# A nanobody against the helical face of a SprT-like domain

The target is the SprT-like domain-containing protein from an unclassified Septimatrevirus. Its binding site sets two chemical problems side by side. One part is a helical surface rich in alanine, leucine and methionine, with histidines among them, which calls for close nonpolar packing. The other is a neighboring loop with a tryptophan, an arginine and an asparagine, where charge and hydrogen bonding matter more. The binder, a nanobody, has to satisfy both at once.

Structures and outcomes here all come from a structure prediction model; no experiment has tested them. Numbering runs sequentially along each chain, not by an antibody scheme.

Target sequence: MLTKLRNYRTIVAYKKGVSTMQHPDDVQYFERLRAIGFEIAKANNIRCLVIEPKRRAGGAYGLAYLSECRISIEVRGKELMRDGGEWAKNRYRHACNLHTLAHELAHLQEHQTHGKTGHGPRFRTYETALLAAVMQLDATSPH

Starting nanobody: EVQLVESGGGVVQPGGSLRLSCVASRITVGDDWMAWYRQTPGNQRDWLATILPSGGTVYADSVKGRFTVSRDNAKNTVYLQMNSLRPEDTALYYCRDFDYGYWGQGTLVTVSS

A model of the two together, with the target as the first chain:
Amino acid sequence: MLTKLRNYRTIVAYKKGVSTMQHPDDVQYFERLRAIGFEIAKANNIRCLVIEPKRRAGGAYGLAYLSECRISIEVRGKELMRDGGEWAKNRYRHACNLHTLAHELAHLQEHQTHGKTGHGPRFRTYETALLAAVMQLDATSPH
Amino acid sequence: EVQLVESGGGVVQPGGSLRLSCVASRITVGDDWMAWYRQTPGNQRDWLATILPSGGTVYADSVKGRFTVSRDNAKNTVYLQMNSLRPEDTALYYCRDFDYGYWGQGTLVTVSS
């Protein structure tokens, strides 16, 4: 387990050439979140230029950089995932990540529409609408 | 492993009502986002309603006012009360948990004269 990250980076770099990125599954998962986020932003006329992973843990799971039209999302895995991972089909707290995505996009939307953003009733209206859109988009992918 | 088991589907006339149930095991429905979806052959699954841990609910426009999602934490069960049913509501209905990503096997609702 302690050598997994080093071996993983080597394998990824070898297969993809110059890549020194994290585990391919984490990259693939974040690309899915990014795609959902950009699609929702487009459908709701939200100017969002960047959706990026949040590299450091902190009090907030996401951030909205209002002047830059940029959001960052900390991808959450469940720390309570047991050995073997059988309680979930994926390695991530997907609801938490989708909520963070909708939450940060709602900040962009409220700010771009009204010149400011907070966590009042107006924000909650935007957040609820974006969450509904995320739920629909996430569930409609053919497999 | 998590299991979600839907029940309550059946045949009903237009204008009728049905109540669907989703019993969960190995997760606590009150701590998760629990949702109902439906699917017709050859089409994408459509989101219908979600109940949040807070008890708050969110509905798709197509069912708002006709469908009600609720839960009973003591029975670890989520419900979908469906009223004023229409032929267009004929579908396979699924329960989903968001945190762990599981789906039930579905329960069939047929609205037909």
């Amino acid at each position: 387990m302690l050598t997994k990250l080093r071996n993983y980076r080597t394998i990824v770099a070898y297969k993809k050439g110059v890549s020194t990125m994290q585990h391919p599954d984490d990259v693939q998962y974040f690309e899915r979140l990014r795609a959902i986020g950009f699609e929702i932003a487009k459908a709701n006329n939200i100017r969002c230029l960047v959706i990026e992973p949040k590299r450091r843990a902190g009090g907030a799971y996401g951030l909205a950089y209002l002047s830059e039209c940029r959001i960052s999302i900390e991808v959450r895995g469940k720390e309570l995932m047991r050995d073997g991972g059988e309680w979930a089909k994926n390695r991530y707290r997907h609801a938490c990540n989708l909520h963070t995505l909708a939450h940060e996009l709602a900040h962009l939307q409220e700010h771009q529409t009204h010149g400011k953003t907070g966590h009042g009733p107006r924000f909650r209206t935007y957040e609820t609408a974006l969450l509904a859109a995320v739920m629909q988009l996430d569930a409609t992918s053919p497999h | 492993e998590v299991q979600l088991v839907e029940s309550g589907g059946g045949v009903v006339q237009p204008g009728g009502s049905l109540r669907l149930s989703c019993v969960a095991s190995r997760i606590t429905v009150g701590d998760d986002w629990m949702a109902w979806y439906r699917q017709t052959p050859g089409n994408q699954r459509d989101w219908l309603a979600t109940i949040l841990p807070s008890g708050g609910t969110v509905y798709a426009d197509s069912v708002k006012g006709r469908f009600t999602v609720s839960r009973d934490n003591a029975k670890n069960t989520v419900y979908l009360q469906m009223n004023s049913l229409r032929p267009e509501d004929t579908a396979l209905y699924y329960c989903r948990d968001f945190d762990y990503g599981y789906w039930g096997q579905g329960t069939l609702v047929t609205v037909s004269s």

In the starting pose, binder Trp33 in CDR1 packs on target Ala95, His99, Leu131 and Met135. Binder Phe98 in CDR3 covers target Ala95, Leu98 and Met135, while framework Trp47 lies on target Ala132, Met135 and Gln136. Toward the loop, binder Asp99 forms a salt bridge with target Arg93, and binder Tyr102 packs on target Trp87.

## The CDR3 loop and the CDR1 aromatic

The first design makes the change Tyr102Gly, near the end of CDR3, and is computed to be unfavorable. Tyr102 packs on target Trp87 in the starting design; with glycine, the model settles on no dependable pose. A likely reason is the loss of the aromatic side chain that covered Trp87. The starting design remains the running best.

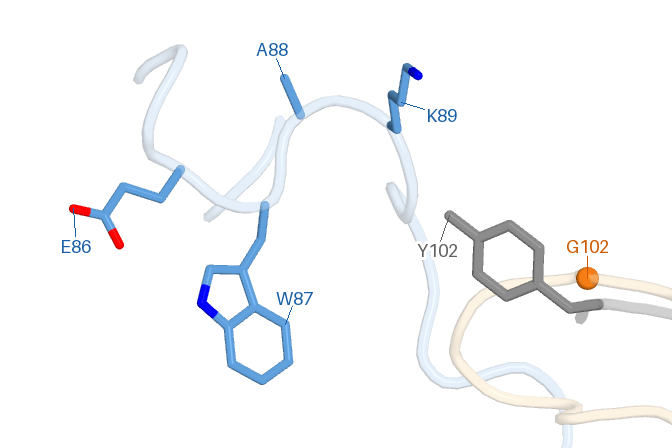
Tyr102Gly near target Glu86, Trp87, Ala88 and Lys89, with the old side chain gray, the new one orange and the target's residues blue. These views use one predicted model apiece and draw its polar contacts as dashes; a bond that most other predictions lack is treated as absent in the text.

Trp33Asp in CDR1 and Tyr100Trp in CDR3 come together in the next design, which is less likely to bind than the running best, by the model. Trp33 sits on the nonpolar helical patch, whereas Tyr100 has only slight contact with target Trp87. Neither replacement has a reliable predicted position. A small, charged aspartate probably suits the patch poorly, but the pair does not show which change does the harm.

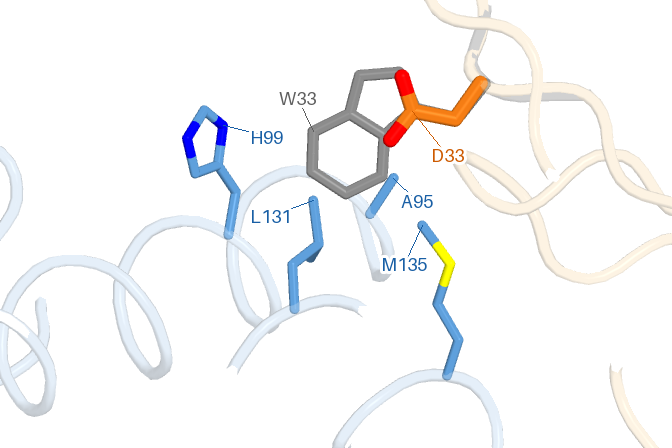
Trp33Asp, laid onto the earlier design's pose, with target Ala95, His99, Leu131 and Met135.

Asp99Tyr, in CDR3, is predicted to be harmful. In the running best, still the starting design, Asp99 packs on target Arg93 and pairs with it in a salt bridge. Tyrosine has no negative charge to offer that arginine, which probably accounts for some of the loss. The variant's own contacts cannot be read with confidence.

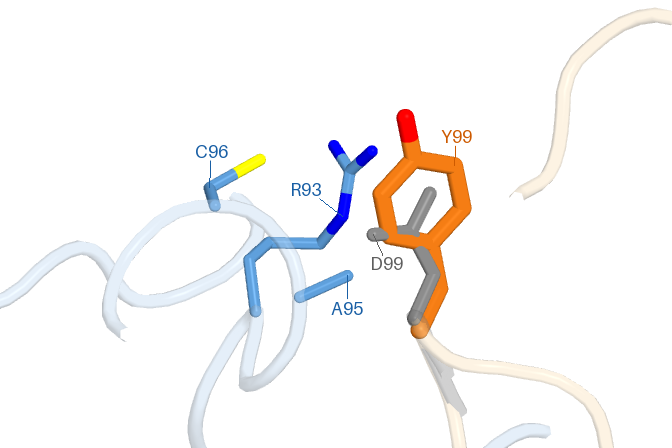
Asp99Tyr, laid onto the earlier design's pose, with target Arg93, Ala95 and Cys96.

The design with Trp33Phe and Tyr100Phe is expected to be a weaker binder than the running best. Both changes keep an aromatic ring but remove a polar group, and phenylalanine is also smaller than the tryptophan that covers target Ala95, His99, Leu131 and Met135. Either difference could matter. The model gives no trustworthy pose, and the two effects cannot be separated.

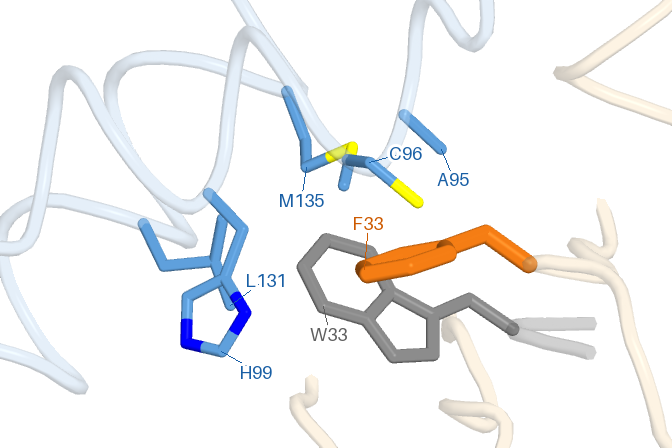
Trp33Phe with target Ala95, Cys96, His99, Leu131 and Met135.

Val58Pro in CDR2 is paired with Tyr102Phe in CDR3, and predicted affinity falls. Before the changes, Val58 packs on target Thr128 and Tyr102 on target Trp87; afterward, neither contact can be placed reliably. Proline is more rigid than valine and may fit less well, though the share of each change stays unknown. The starting design is still the running best.

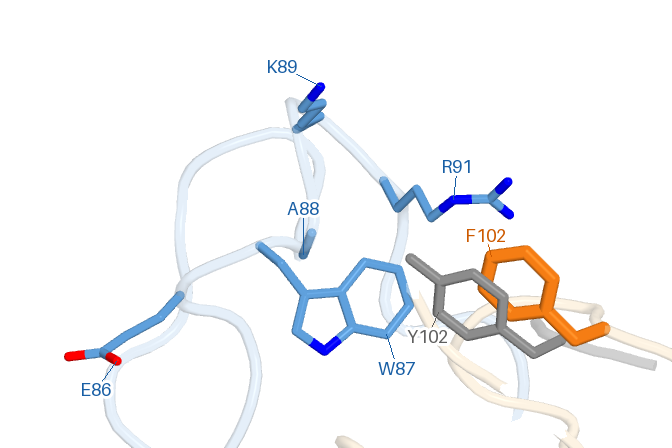
Tyr102Phe with target Glu86, Trp87, Ala88, Lys89 and Arg91.

## The tip of CDR3

Gly101Arg is computed to be favorable, and this design becomes the running best. Gly101 has no steady contact with the target. Arg101 packs on target Ala88, and the two residues also share a backbone-to-backbone hydrogen bond. The longer side chain probably helps by offering more surface to pack.

The whole pose shifts as well. Binder Val58 now reaches target Leu131, and the backbones of binder Phe98 and Asp99 hydrogen-bond to target Asn90. In exchange, framework residues Tyr37, Arg45 and Trp47 lose hydrogen bonds to target Met135 and Gln136.

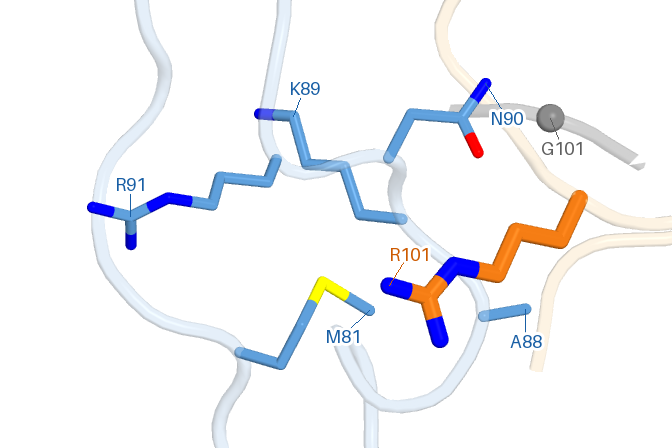
Gly101Arg, with the old binder laid onto the new pose, and target Met81, Ala88, Lys89, Asn90 and Arg91.

Tyr102Gly returns, now on the Arg101 background, and the design is predicted to be very harmful. In this running best, Tyr102 only grazes target Ala88, and the glycine version has no dependable pose. So slight a contact does not explain so large a loss.

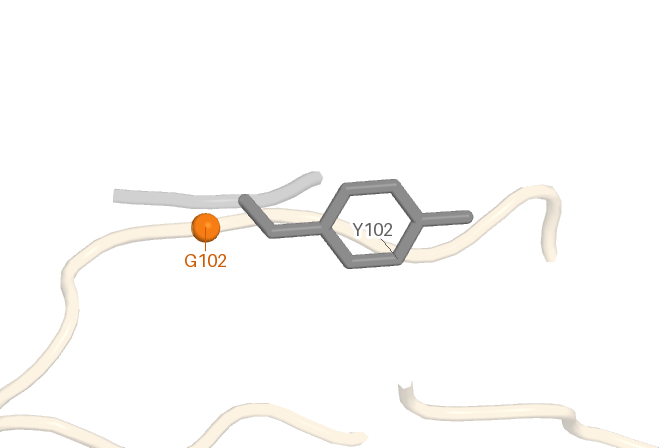
Tyr102Gly, where no target residue is close enough to be drawn.

## The CDR2 surface and the center of CDR3

Thr50Ser, in CDR2, makes the design a far weaker binder, by the model's expectation. Thr50 makes only light contact with target Met135 in the running best. Serine is slightly smaller and less nonpolar, but that contact is too slight to account for the size of the drop, and the variant's pose is unreliable.

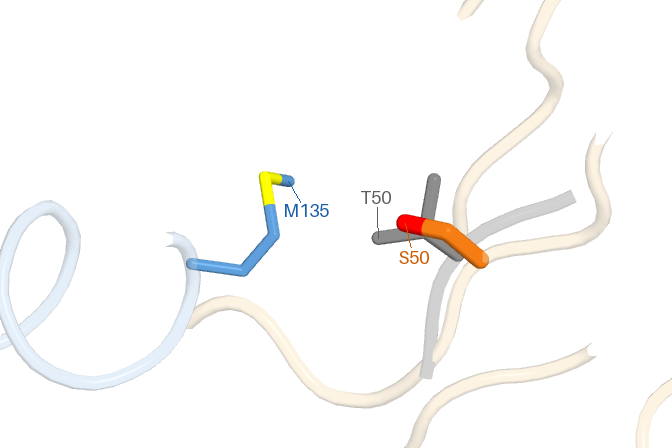
Thr50Ser with target Met135.

With Phe98Tyr, in CDR3, the design is less likely to bind than the running best, by the model. This time the new contacts can be read: Tyr98 still packs on target Ala95 and Met135 and adds Leu98. However, the pose shifts, and residue 98 loses its backbone hydrogen bond to target Asn90, as does Asp99. Binder Val58 loses Leu131 and binder Tyr100 loses Lys89, while Tyr37 and Arg45 regain framework hydrogen bonds. The added hydroxyl is probably a poor match for such nonpolar surroundings.

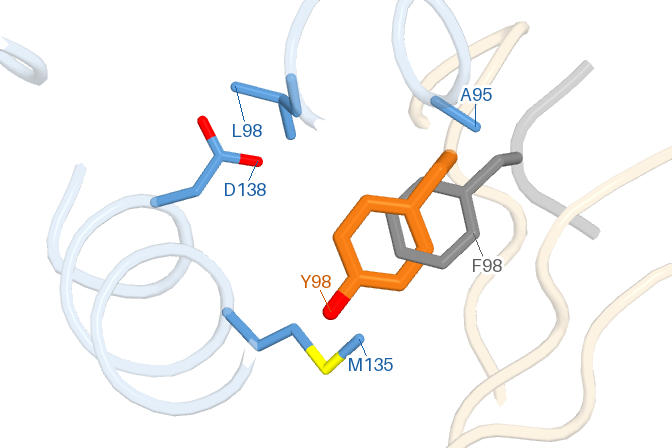
Phe98Tyr with target Ala95, Leu98, Met135 and Asp138.

Leu52Val in CDR2 and Phe98Leu in CDR3 form the next design, whose predicted affinity falls sharply. Leu52 has only a marginal contact with target His99, while Phe98 packs on target Ala95 and Met135. Leucine stays nonpolar but lacks the aromatic ring, a plausible cost at position 98. Still, the pair cannot assign the loss, and no firm pose emerges.

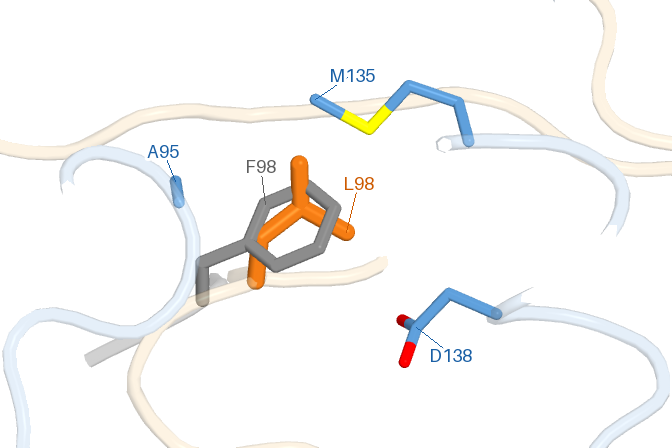
Phe98Leu with target Ala95, Met135 and Asp138.

Thr50Phe and Tyr100Trp together are computed to be strongly unfavorable. In the running best, which still carries only Gly101Arg, Thr50 lies at the edge of target Met135. Tyr100 packs on target Lys89, and its backbone hydrogen-bonds to target Asn90. Both new side chains are larger and may crowd the interface, but without a reliable pose this remains a guess about the pair.

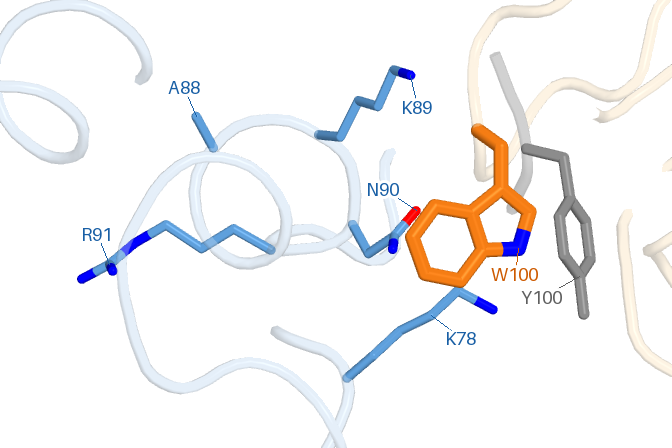
Tyr100Trp with target Lys78, Ala88, Lys89, Asn90 and Arg91.

Tyr100Thr tests position 100 alone, and the design is much less likely to bind, by the model. Threonine is smaller and has no aromatic ring, so it probably covers target Lys89 less well than tyrosine does. Whether the backbone bond to target Asn90 survives cannot be told.

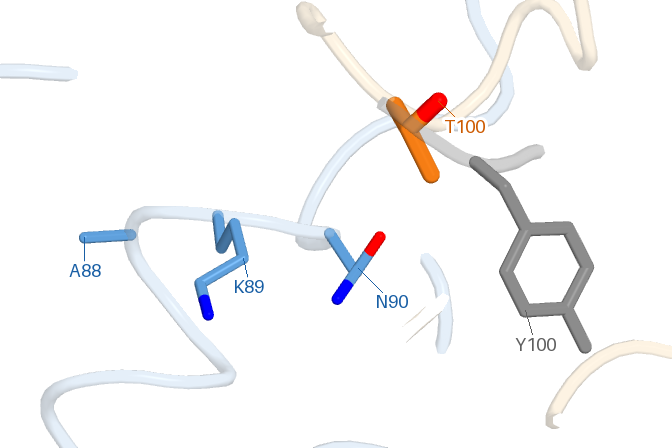
Tyr100Thr with target Ala88, Lys89 and Asn90.

Val58Lys, in CDR2, is predicted to be very harmful. Val58 packs on target Leu131 and Ala132 in the running best. Lysine brings a positive charge to this nonpolar spot, which is the likely problem, although the model commits to no pose for it.

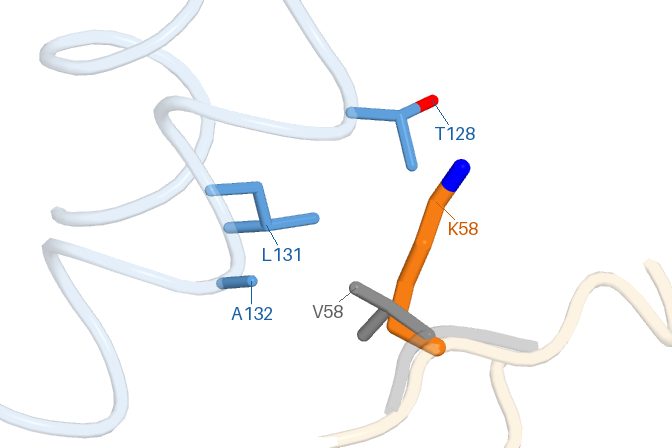
Val58Lys, laid onto the earlier design's pose, with target Thr128, Leu131 and Ala132.

The design combining Leu52Val with Arg101His is expected to be a far weaker binder than the running best. Arg101 has both packing and a backbone hydrogen bond at target Ala88; Leu52 barely meets target His99. Histidine is shorter than arginine and may pack less well, but Leu52Val could equally be responsible. The new contacts are unresolved.

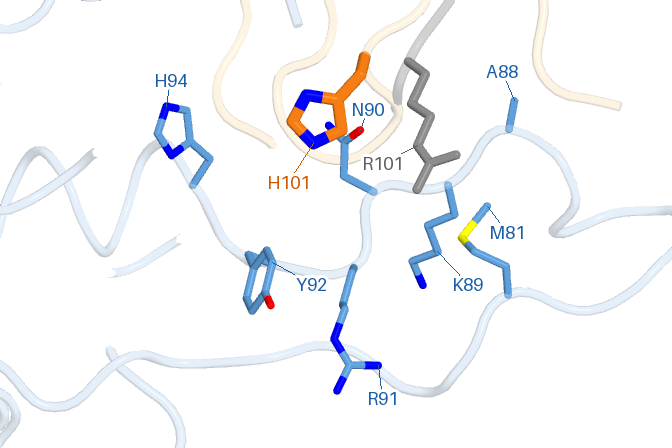
Arg101His, laid onto the earlier design's pose, with target Met81, Ala88, Lys89, Asn90, Arg91, Tyr92 and His94.

## CDR1 and the end of CDR3 together

Trp33Tyr and Tyr102Gly are combined on the Arg101 background, and predicted affinity rises by a large margin; this design becomes the running best. Trp33 had packed on target Ala95, Cys96, His99, Leu131 and Met135. Tyr33 keeps the first three and adds a hydrogen bond to His99, while Gly102 makes no steady contact.

As the pose shifts, CDR2 covers the ground that Trp33 gives up: binder Leu52 packs on target Leu131, and binder Thr50 on target Met135. Val58 gains target Thr128, while Tyr37 loses Ala139. Tyrosine probably helps by being both aromatic and polar beside a histidine. Because Trp33Tyr is never tried alone, its share of the gain is unknown.

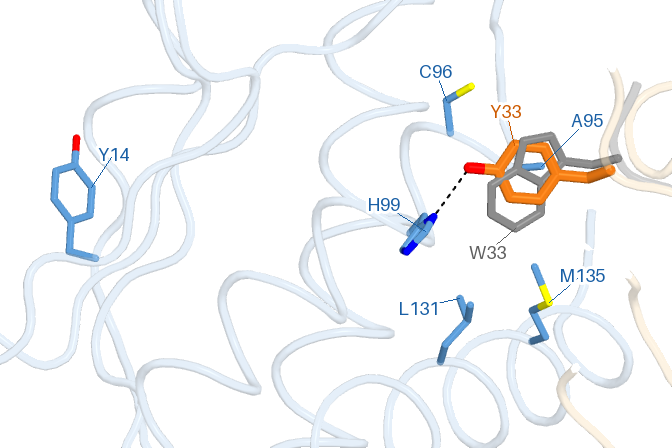
Trp33Tyr with target Tyr14, Ala95, Cys96, His99, Leu131 and Met135.

## The assembled interface

The best design overall carries Trp33Tyr, Gly101Arg and Tyr102Gly, and is expected to be a far stronger binder than the starting nanobody. Its sequence is: EVQLVESGGGVVQPGGSLRLSCVASRITVGDDYMAWYRQTPGNQRDWLATILPSGGTVYADSVKGRFTVSRDNAKNTVYLQMNSLRPEDTALYYCRDFDYRGWGQGTLVTVSS

In its predicted pose, the side chain of binder Asp99 hydrogen-bonds to the backbone of target His94 and Ala95, and its backbone bonds to target Asn90. Binder Val2 and Tyr100 pack on target Trp87. Arg101 is not among the main contacts here, so its continuing role is unclear.

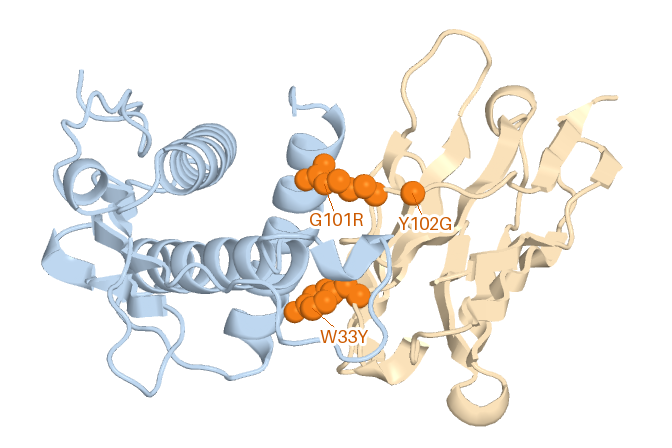
The whole final complex, with the target pale blue, the binder pale orange and the side chains that differ from the start as orange spheres.

## What this target wants from a binder

The predictions favor a nonpolar core against target Ala95, Leu98, Leu131, Ala132 and Met135. Binder Phe98, Val58, Leu52 and Trp47 supply it in the best design. At 98, keep phenylalanine: tyrosine alone is predicted to be harmful, and leucine fails in a pair. At 58, keep valine and avoid the charge of lysine; proline is also doubtful. Leu52Val appears only in losing pairs, so the case for leucine is weaker, and Trp47 is never varied.

At 33, an aromatic residue that can also hydrogen-bond to target His99 looks best, though tyrosine is supported only alongside Gly102. Aspartate and phenylalanine both fail there, again in pairs. Thr50 is worth keeping, since even serine is predicted to be costly for reasons the contacts leave open.

Along the loop, the predictions favor an acidic Asp99 and an aromatic Tyr100. Threonine at 100 is computed to be strongly unfavorable, and the larger or less polar aromatics fail only in combination. Arginine at 101 improves on glycine in the starting background.

Position 102 carries the broadest lesson. Glycine there is predicted to be harmful twice beside Trp33, yet belongs to the best design beside Tyr33. A side chain's value depends on its neighbors, so a change that fails in one background may deserve another look after the pose has shifted.